# Shaping a minibinder against a ThiS family protein

The target was a bacterial ThiS family protein.

Target sequence: MVRVVFTANLERHLSCPEETVSGTTVREALEAVFETQQQLRGYILDDQSRLRQHMVIFVDGQTIVDRVNLSDSISPDSEIYVMQALSGG

Starting binder sequence: SLRRRLVDKALEELFDIAMRLIAKGQVERRAAYKVVGRFIMIFRNEPDLERAKRRVRRAIRRFVKKNGVPQKVLREMFEVVNAI

Computed backbone of the complex, before any changes:
């Protein structure tokens, strides 16, 4: 199961505890989180379901490549960090 | 767990410091992302917290030296790690 960790800045506005979900891509893991925490989608993705400009995602310590389709591969024991750059970043 | 919570908070703070360095043009985005990713993997792979903190401080020192980062930023990052 993939562990998805959210930053404290997101937690300040929402209850967004980390989740353990299934998936083979970053998009699949995020969509699984959104099934139980649907309010998170708009903070992370834009209206076209692309990663918002100020969001950064690490998979096992490496930033993702595909911010549009979120097609980056994950493994069953991956750790995904979803971080929000504070303005300017 | 308490360790995981403290580490994740510290990782966010270290990430924010790195983002400010990018915004000020003091480091390249690739270098900043690489060192934050290294912090994540050190804490994941090293079960001894004090050893993990020492490894992260060493990685910070190398990052600061390699990228010409001001000493006050080194102190900021060390304060974050020391507080874990």
């Amino acid at each position: 199961m993939v562990r998805v960790v959210f930053t404290a800045n997101l937690e300040r506005h929402l209850s967004c505890p980390e989740e353990t979900v299934s998936g083979t891509t970053v998009r699949e893991a995020l969509e699984a989180v959104f099934e139980t925490q649907q309010q998170l989608r708009g903070y992370i993705l834009d209206d076209q379901s692309r990663l918002r400009q100020h969001m950064v995602i690490f998979v096992d310590g490496q930033t993702i490549v595909d911010r549009v389709n979120l097609s980056d591969s994950i493994s069953p024991d991956s750790e995904i960090y979803v971080m929000q750059a504070l303005s300017g970043g | 767990s308490l360790r995981r919570r403290l580490v994740d908070k510290a990782l966010e703070e270290l990430f924010d410091i790195a983002m400010r360095l990018i915004a000020k043009g003091q480091v390249e985005r690739r270098a900043a992302y690489k060192v934050v990713g290294r912090f994540i993997m050190i804490f994941r792979n090293e079960p001894d917290l004090e050893r993990a903190k020492r490894r992260v401080r060493r990685a910070i020192r190398r990052f600061v030296k390699k990228n010409g980062v001001p000493q006050k930023v080194l102190r900021e990052m060390f304060e974050v790690v020391n507080a874990i």

Nothing here was measured; every structure and every effect on binding is a prediction.

## The binder's first two helices against the target's strands

Round 1 made two edits, R4K and D16L, in helix 1 of the starting design, which served as the template. Binding was predicted to worsen. Binder R4 had formed a salt bridge with target E79, whereas the lysine paired with target E18. Position 16 made little contact as either aspartate or leucine, and the effects of the two edits could not be separated.

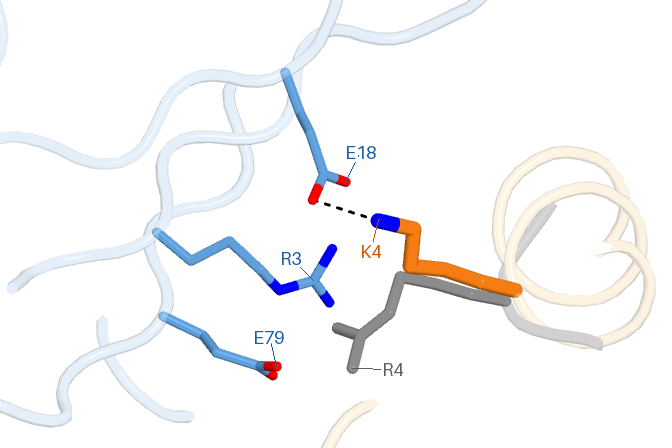
R4K beside target R3, E18 and E79, with the old side chain in gray, the new one in orange and target residues in blue. In every panel, a dashed line is a polar contact in that particular model; the discussion ignores those that don't recur across predictions.

Round 2 tried I40V in helix 2, which seemed to hurt predicted binding badly. The isoleucine had nestled against target F58, G61 and Y81. Valine is only one carbon smaller, so a close hydrophobic fit may have mattered here, but the variant could not be placed reliably on the target.

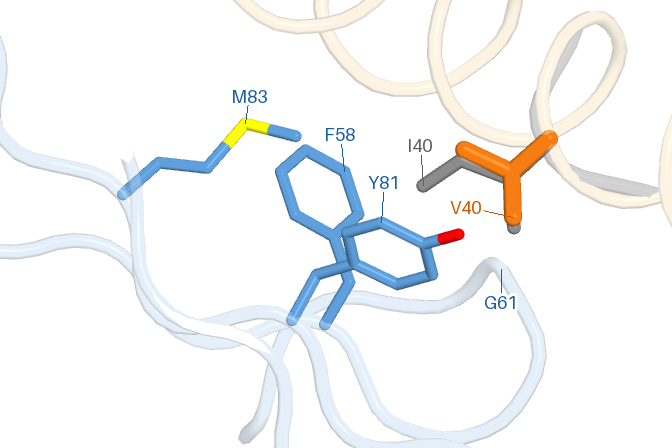
I40V, laid onto the template's pose, with target F58, G61, Y81 and M83.

In round 3, L11A and F15L in helix 1 produced looser modelled binding than the template. Alanine gave up the contact between binder L11 and target Y81. Leucine at 15 still reached target V56, M83 and A85 but missed F58, which binder Y33 now touched. The salt bridge from binder D8 to target R3 also disappeared. Both edits took cover away from the target's aromatic rings, and either could have been responsible.

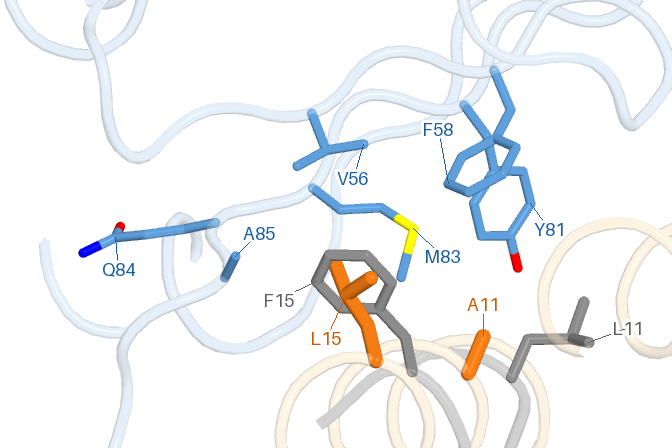
L11A and F15L with target V56, F58, Y81, M83 and A85.

## The charged patch around target R3

Round 4 introduced R4S, and the predicted consequence for complex formation was a loss. Arginine had lain alongside target R3, despite their like charges, while bridging to target E79. Short, neutral serine only grazed R3 and made no bridge, suggesting that the arginine's contacts outweighed the repulsion.

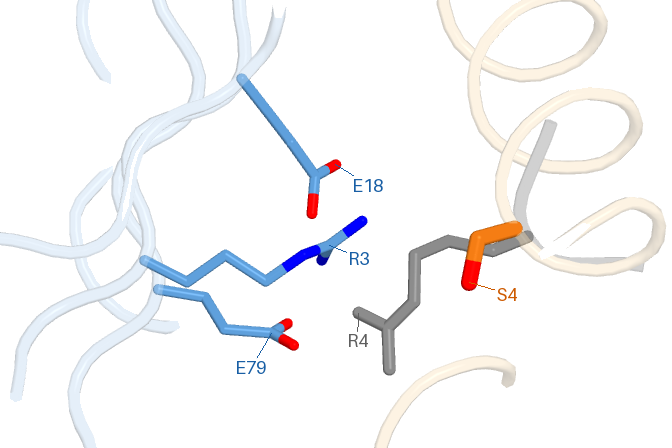
R4S near target R3, E18 and E79.

With D8A in helix 1 and G37K in helix 2, the binder of round 5 was expected to hold the target less firmly. Alanine lost the aspartate's salt bridge to target R3 and its hydrogen bond to target Y81. The lysine leaned on target G61 and Q62, where glycine had made scant contact, while binder M41 came away from target D60 and G61. Lost polar bonds and crowding along helix 2 were both plausible causes.

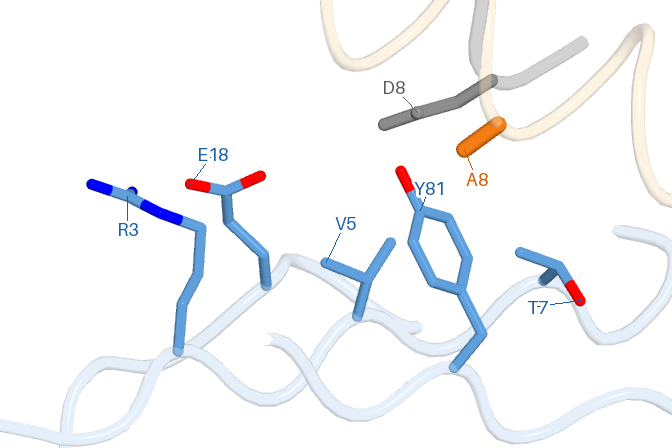
D8A among target R3, V5, T7, E18 and Y81.

For R4Q, in round 6, the computed change in binding was a decrease. Glutamine merely brushed target R3 and E18, and binder E12 lost a hydrogen bond to target N9. Although longer than serine, glutamine likewise had no charge with which to replace the bridge to target E79.

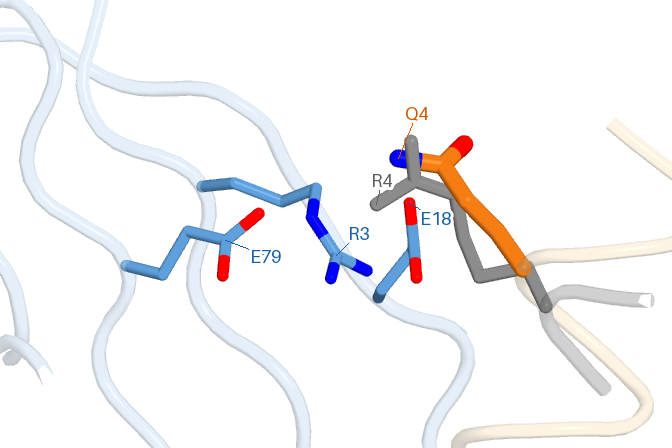
R4Q with target R3, E18 and E79.

Round 7 combined R4E with R44A in helix 2, and predicted binding worsened sharply. The glutamate formed a salt bridge with target R3, but alanine gave up the bridge from binder R44 to target D60 and its hydrogen bond to the backbone of target D77. The binder shifted, and its D8 lost the bridge to target R3. One new charge pair apparently could not offset these losses, though neither edit was tested alone.

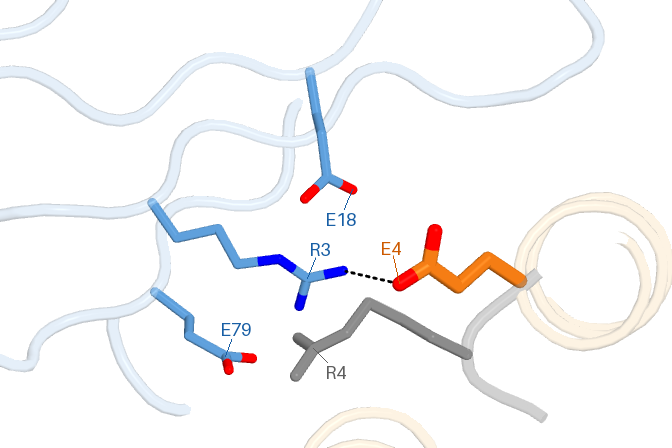
R4E next to target R3, E18 and E79.

## The target's loops and hydrophobic center

Round 8 paired E12G in helix 1 with M41L in helix 2, which seemed to help predicted binding. Binder E12 had rested against target T7, A8 and N9, hydrogen bonding to the last two, whereas glycine only skimmed T7. Leucine kept the methionine's contacts with target D60 and G61. These contacts did not explain the gain, and neither edit could be credited alone.

Both edits were carried forward. In the new template, binder D16 hydrogen bonded to target N9 and touched target L86, while binder R4 paired with target E18.

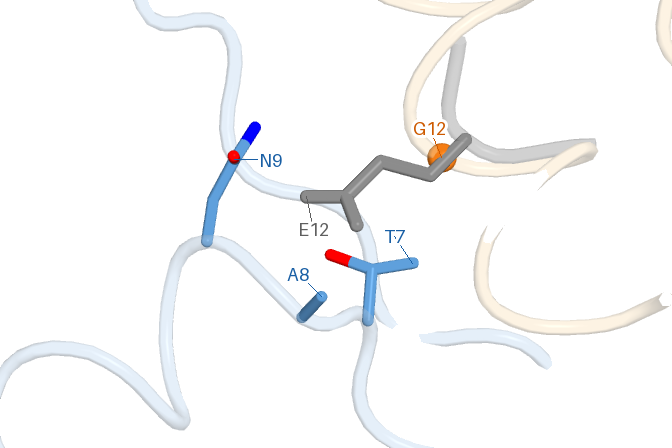
E12G beside target T7, A8 and N9.

In round 9, G37M produced far looser modelled binding than the template. The glycine had sat in faint contact with target F58 and G61, and the variant had no dependable placement. Perhaps there was little room for a long side chain, a reading that also fitted the earlier variant containing G37K.

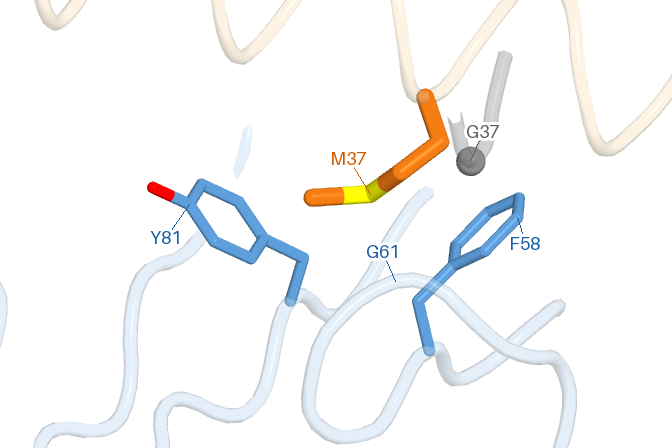
G37M with target F58, G61 and Y81.

Round 10 tested F15D, and the expected result for complex formation was a large loss. Phenylalanine had covered target V56, F58, M83 and A85, while the variant's position on the target was uncertain. Burying a carboxylate on such a nonpolar patch would strip away its water without offering a partner, which probably accounted for the result.

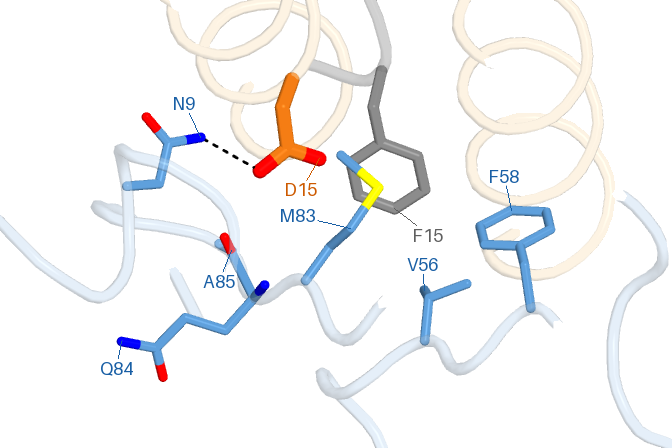
F15D with target V56, F58, M83, Q84 and A85.

With D16I, in round 11, the binder was predicted to hold the target much less firmly. Isoleucine touched target N9 but lacked the aspartate's hydrogen bond to it, and the contact with target L86 vanished. This single edit suggested that position 16 was better served by a hydrogen bond acceptor than by hydrophobic bulk.

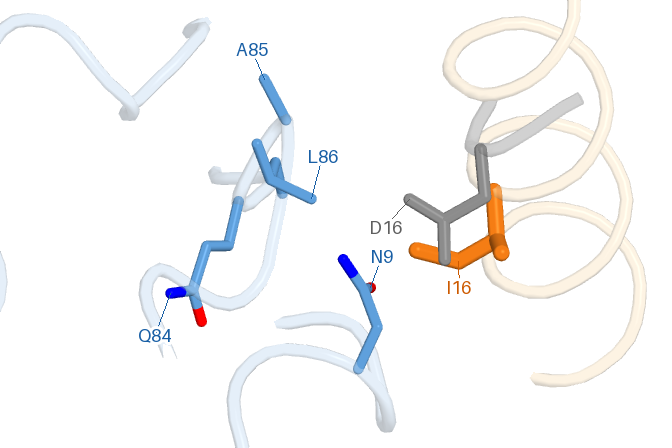
D16I near target N9, Q84, A85 and L86.

For R4P with D16E, in round 12, the computed change in binding was a steep decrease. Glutamate kept the hydrogen bond to target N9 and added a salt bridge to target R12, though it left target L86. Proline lost the arginine's contacts with target R3 and E18 and made no lasting ones of its own. Proline can also distort a helix, making it the likelier culprit, but the effect of D16E alone remained unknown.

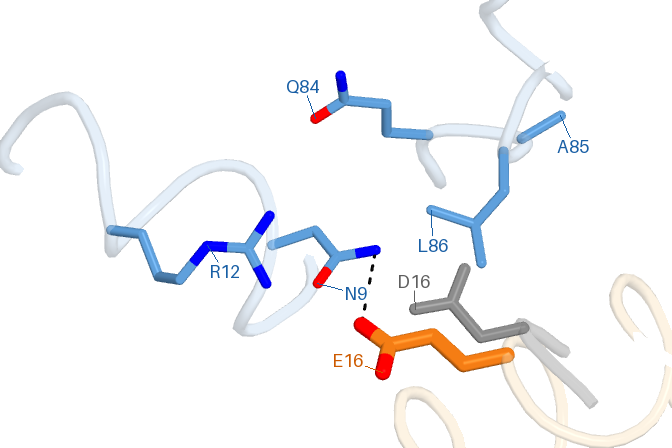
D16E with target N9, R12 and L86.

## From target Y81 to the C-terminal tail

Round 13 made the edit L11Y, and binding was predicted to worsen. Tyrosine lay against target Y81 just as leucine had, so the contacts offered no explanation. The larger, more polar ring may simply have fitted less well.

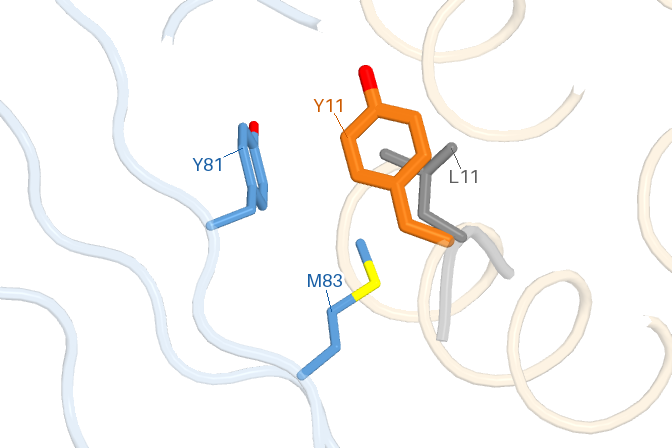
L11Y beside target Y81 and M83.

Round 14 brought together F15L and D16H, which appeared to hurt modelled binding severely. Leucine again fell short of target F58, and histidine touched target L86 and S87 without the hydrogen bond to target N9. The binder moved, and its D8 parted from target R3 and V5. Each edit removed a contact implicated in earlier rounds, so both may have contributed.

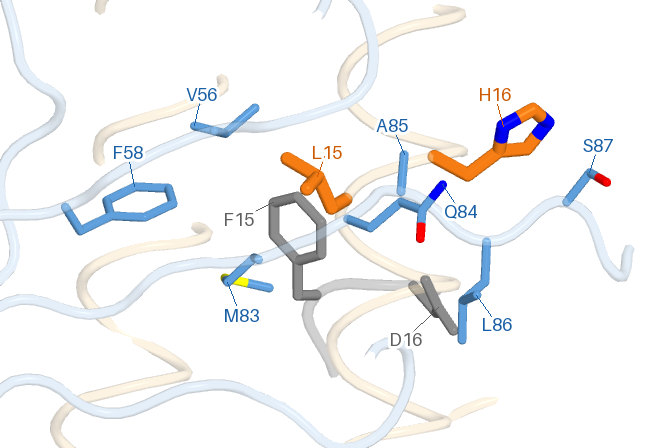
F15L and D16H with target V56, F58, M83, A85, L86 and S87.

In round 15, M19T in helix 1 produced tighter predicted binding than the template. Threonine kept the methionine's contact with target A85, and binder Y33 gained one with target F58. The shorter side chain may have let the helices settle more snugly, although the same Y33 contact had appeared in round 3 without a net benefit. M19T joined the template.

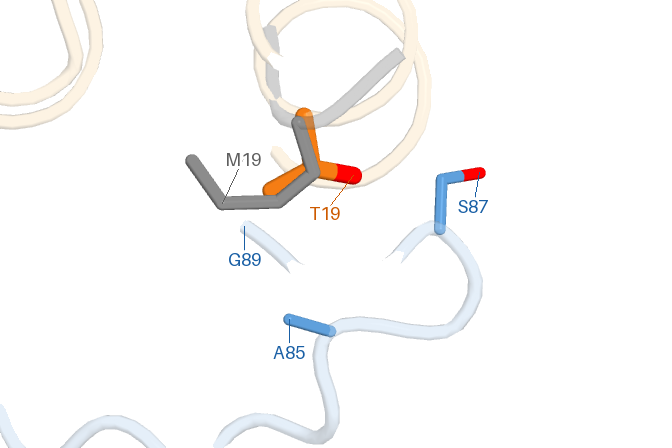
M19T near target A85, S87 and G89.

Round 16 combined R4Y and F15V, and the predicted consequence for complex formation was a heavy loss. Tyrosine found no stable contact to replace the arginine's bridge to target E18. Valine kept target M83 and A85 but no longer reached V56, F58 or Q84. The binder shifted, its I40 leaving target G61 and its R44 gaining a bridge to target E79 while nearing the like charge of target R3. The damage could not be assigned to one edit.

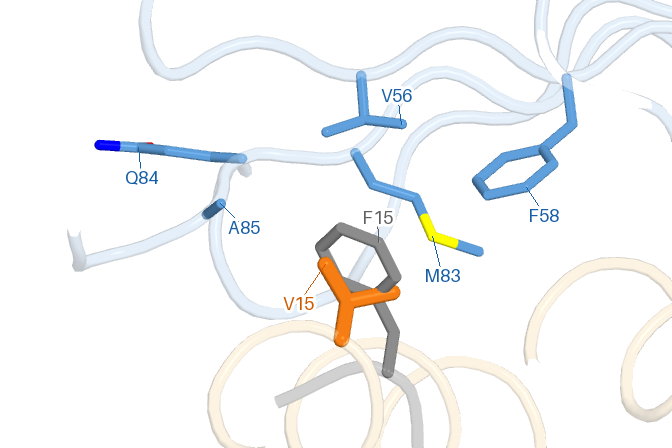
F15V with target V56, F58, M83, Q84 and A85.

## The binder's fourth helix

With A83K, in round 17, the binder was expected to hold the target about as firmly as before. Neither alanine nor lysine made lasting contact with the target from this position in helix 4, which probably explained why the added charge mattered so little. The edit was not kept.

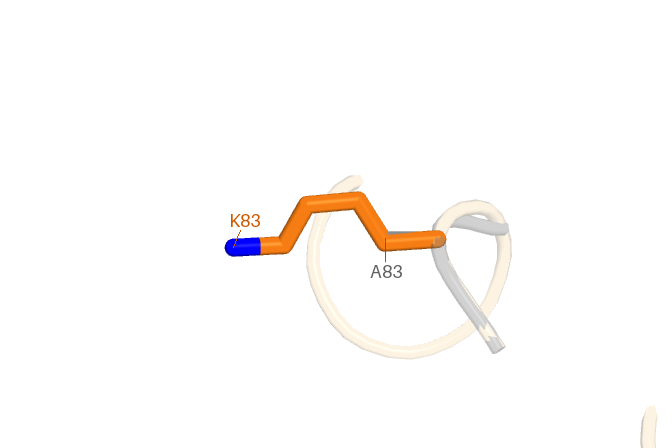
A83K in the binder, with no target residue close enough to be drawn.

## The interface as a whole

The best design carried E12G, M41L and M19T, and its predicted binding was far better than that of the start, with a confidently modelled interface.

Final binder sequence: SLRRRLVDKALGELFDIATRLIAKGQVERRAAYKVVGRFILIFRNEPDLERAKRRVRRAIRRFVKKNGVPQKVLREMFEVVNAI

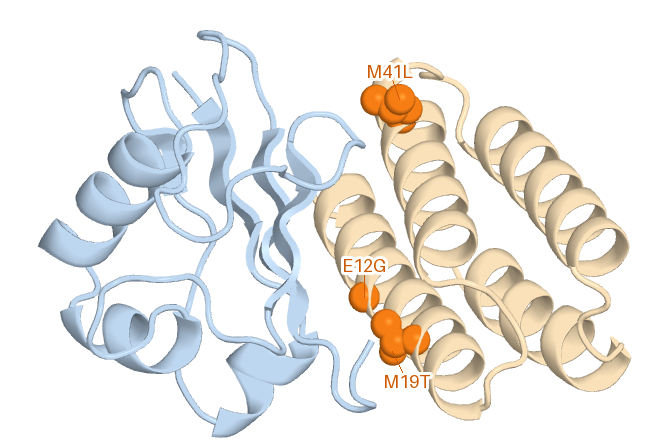
The final complex, with the target in pale blue, the binder in pale orange and the side chains that differ from the start as orange spheres.

The predictions favored a closely fitted hydrophobic center: phenylalanine at binder position 15 over target V56, F58 and M83, isoleucine at 40 against target F58 and Y81, and leucine at 11 beside target Y81. Binder Y33 and V36 added cover on target F58, though neither was varied.

Around that center, they favored polar side chains with matching partners: binder R4 with target E18 or E79, binder D8 with target R3 and Y81, binder D16 with target N9, and binder R44 with target D60 and D77. The evidence for D8 and R44 came only from paired edits. Threonine was preferred to methionine at binder position 19, and G12 and L41 were favored as a pair.

The changes to avoid in the binder, according to these predictions, were a smaller or charged residue at 15, valine at 40, tyrosine at 11, a long side chain in place of G37, a hydrophobic residue at 16, and the loss of arginine at 4.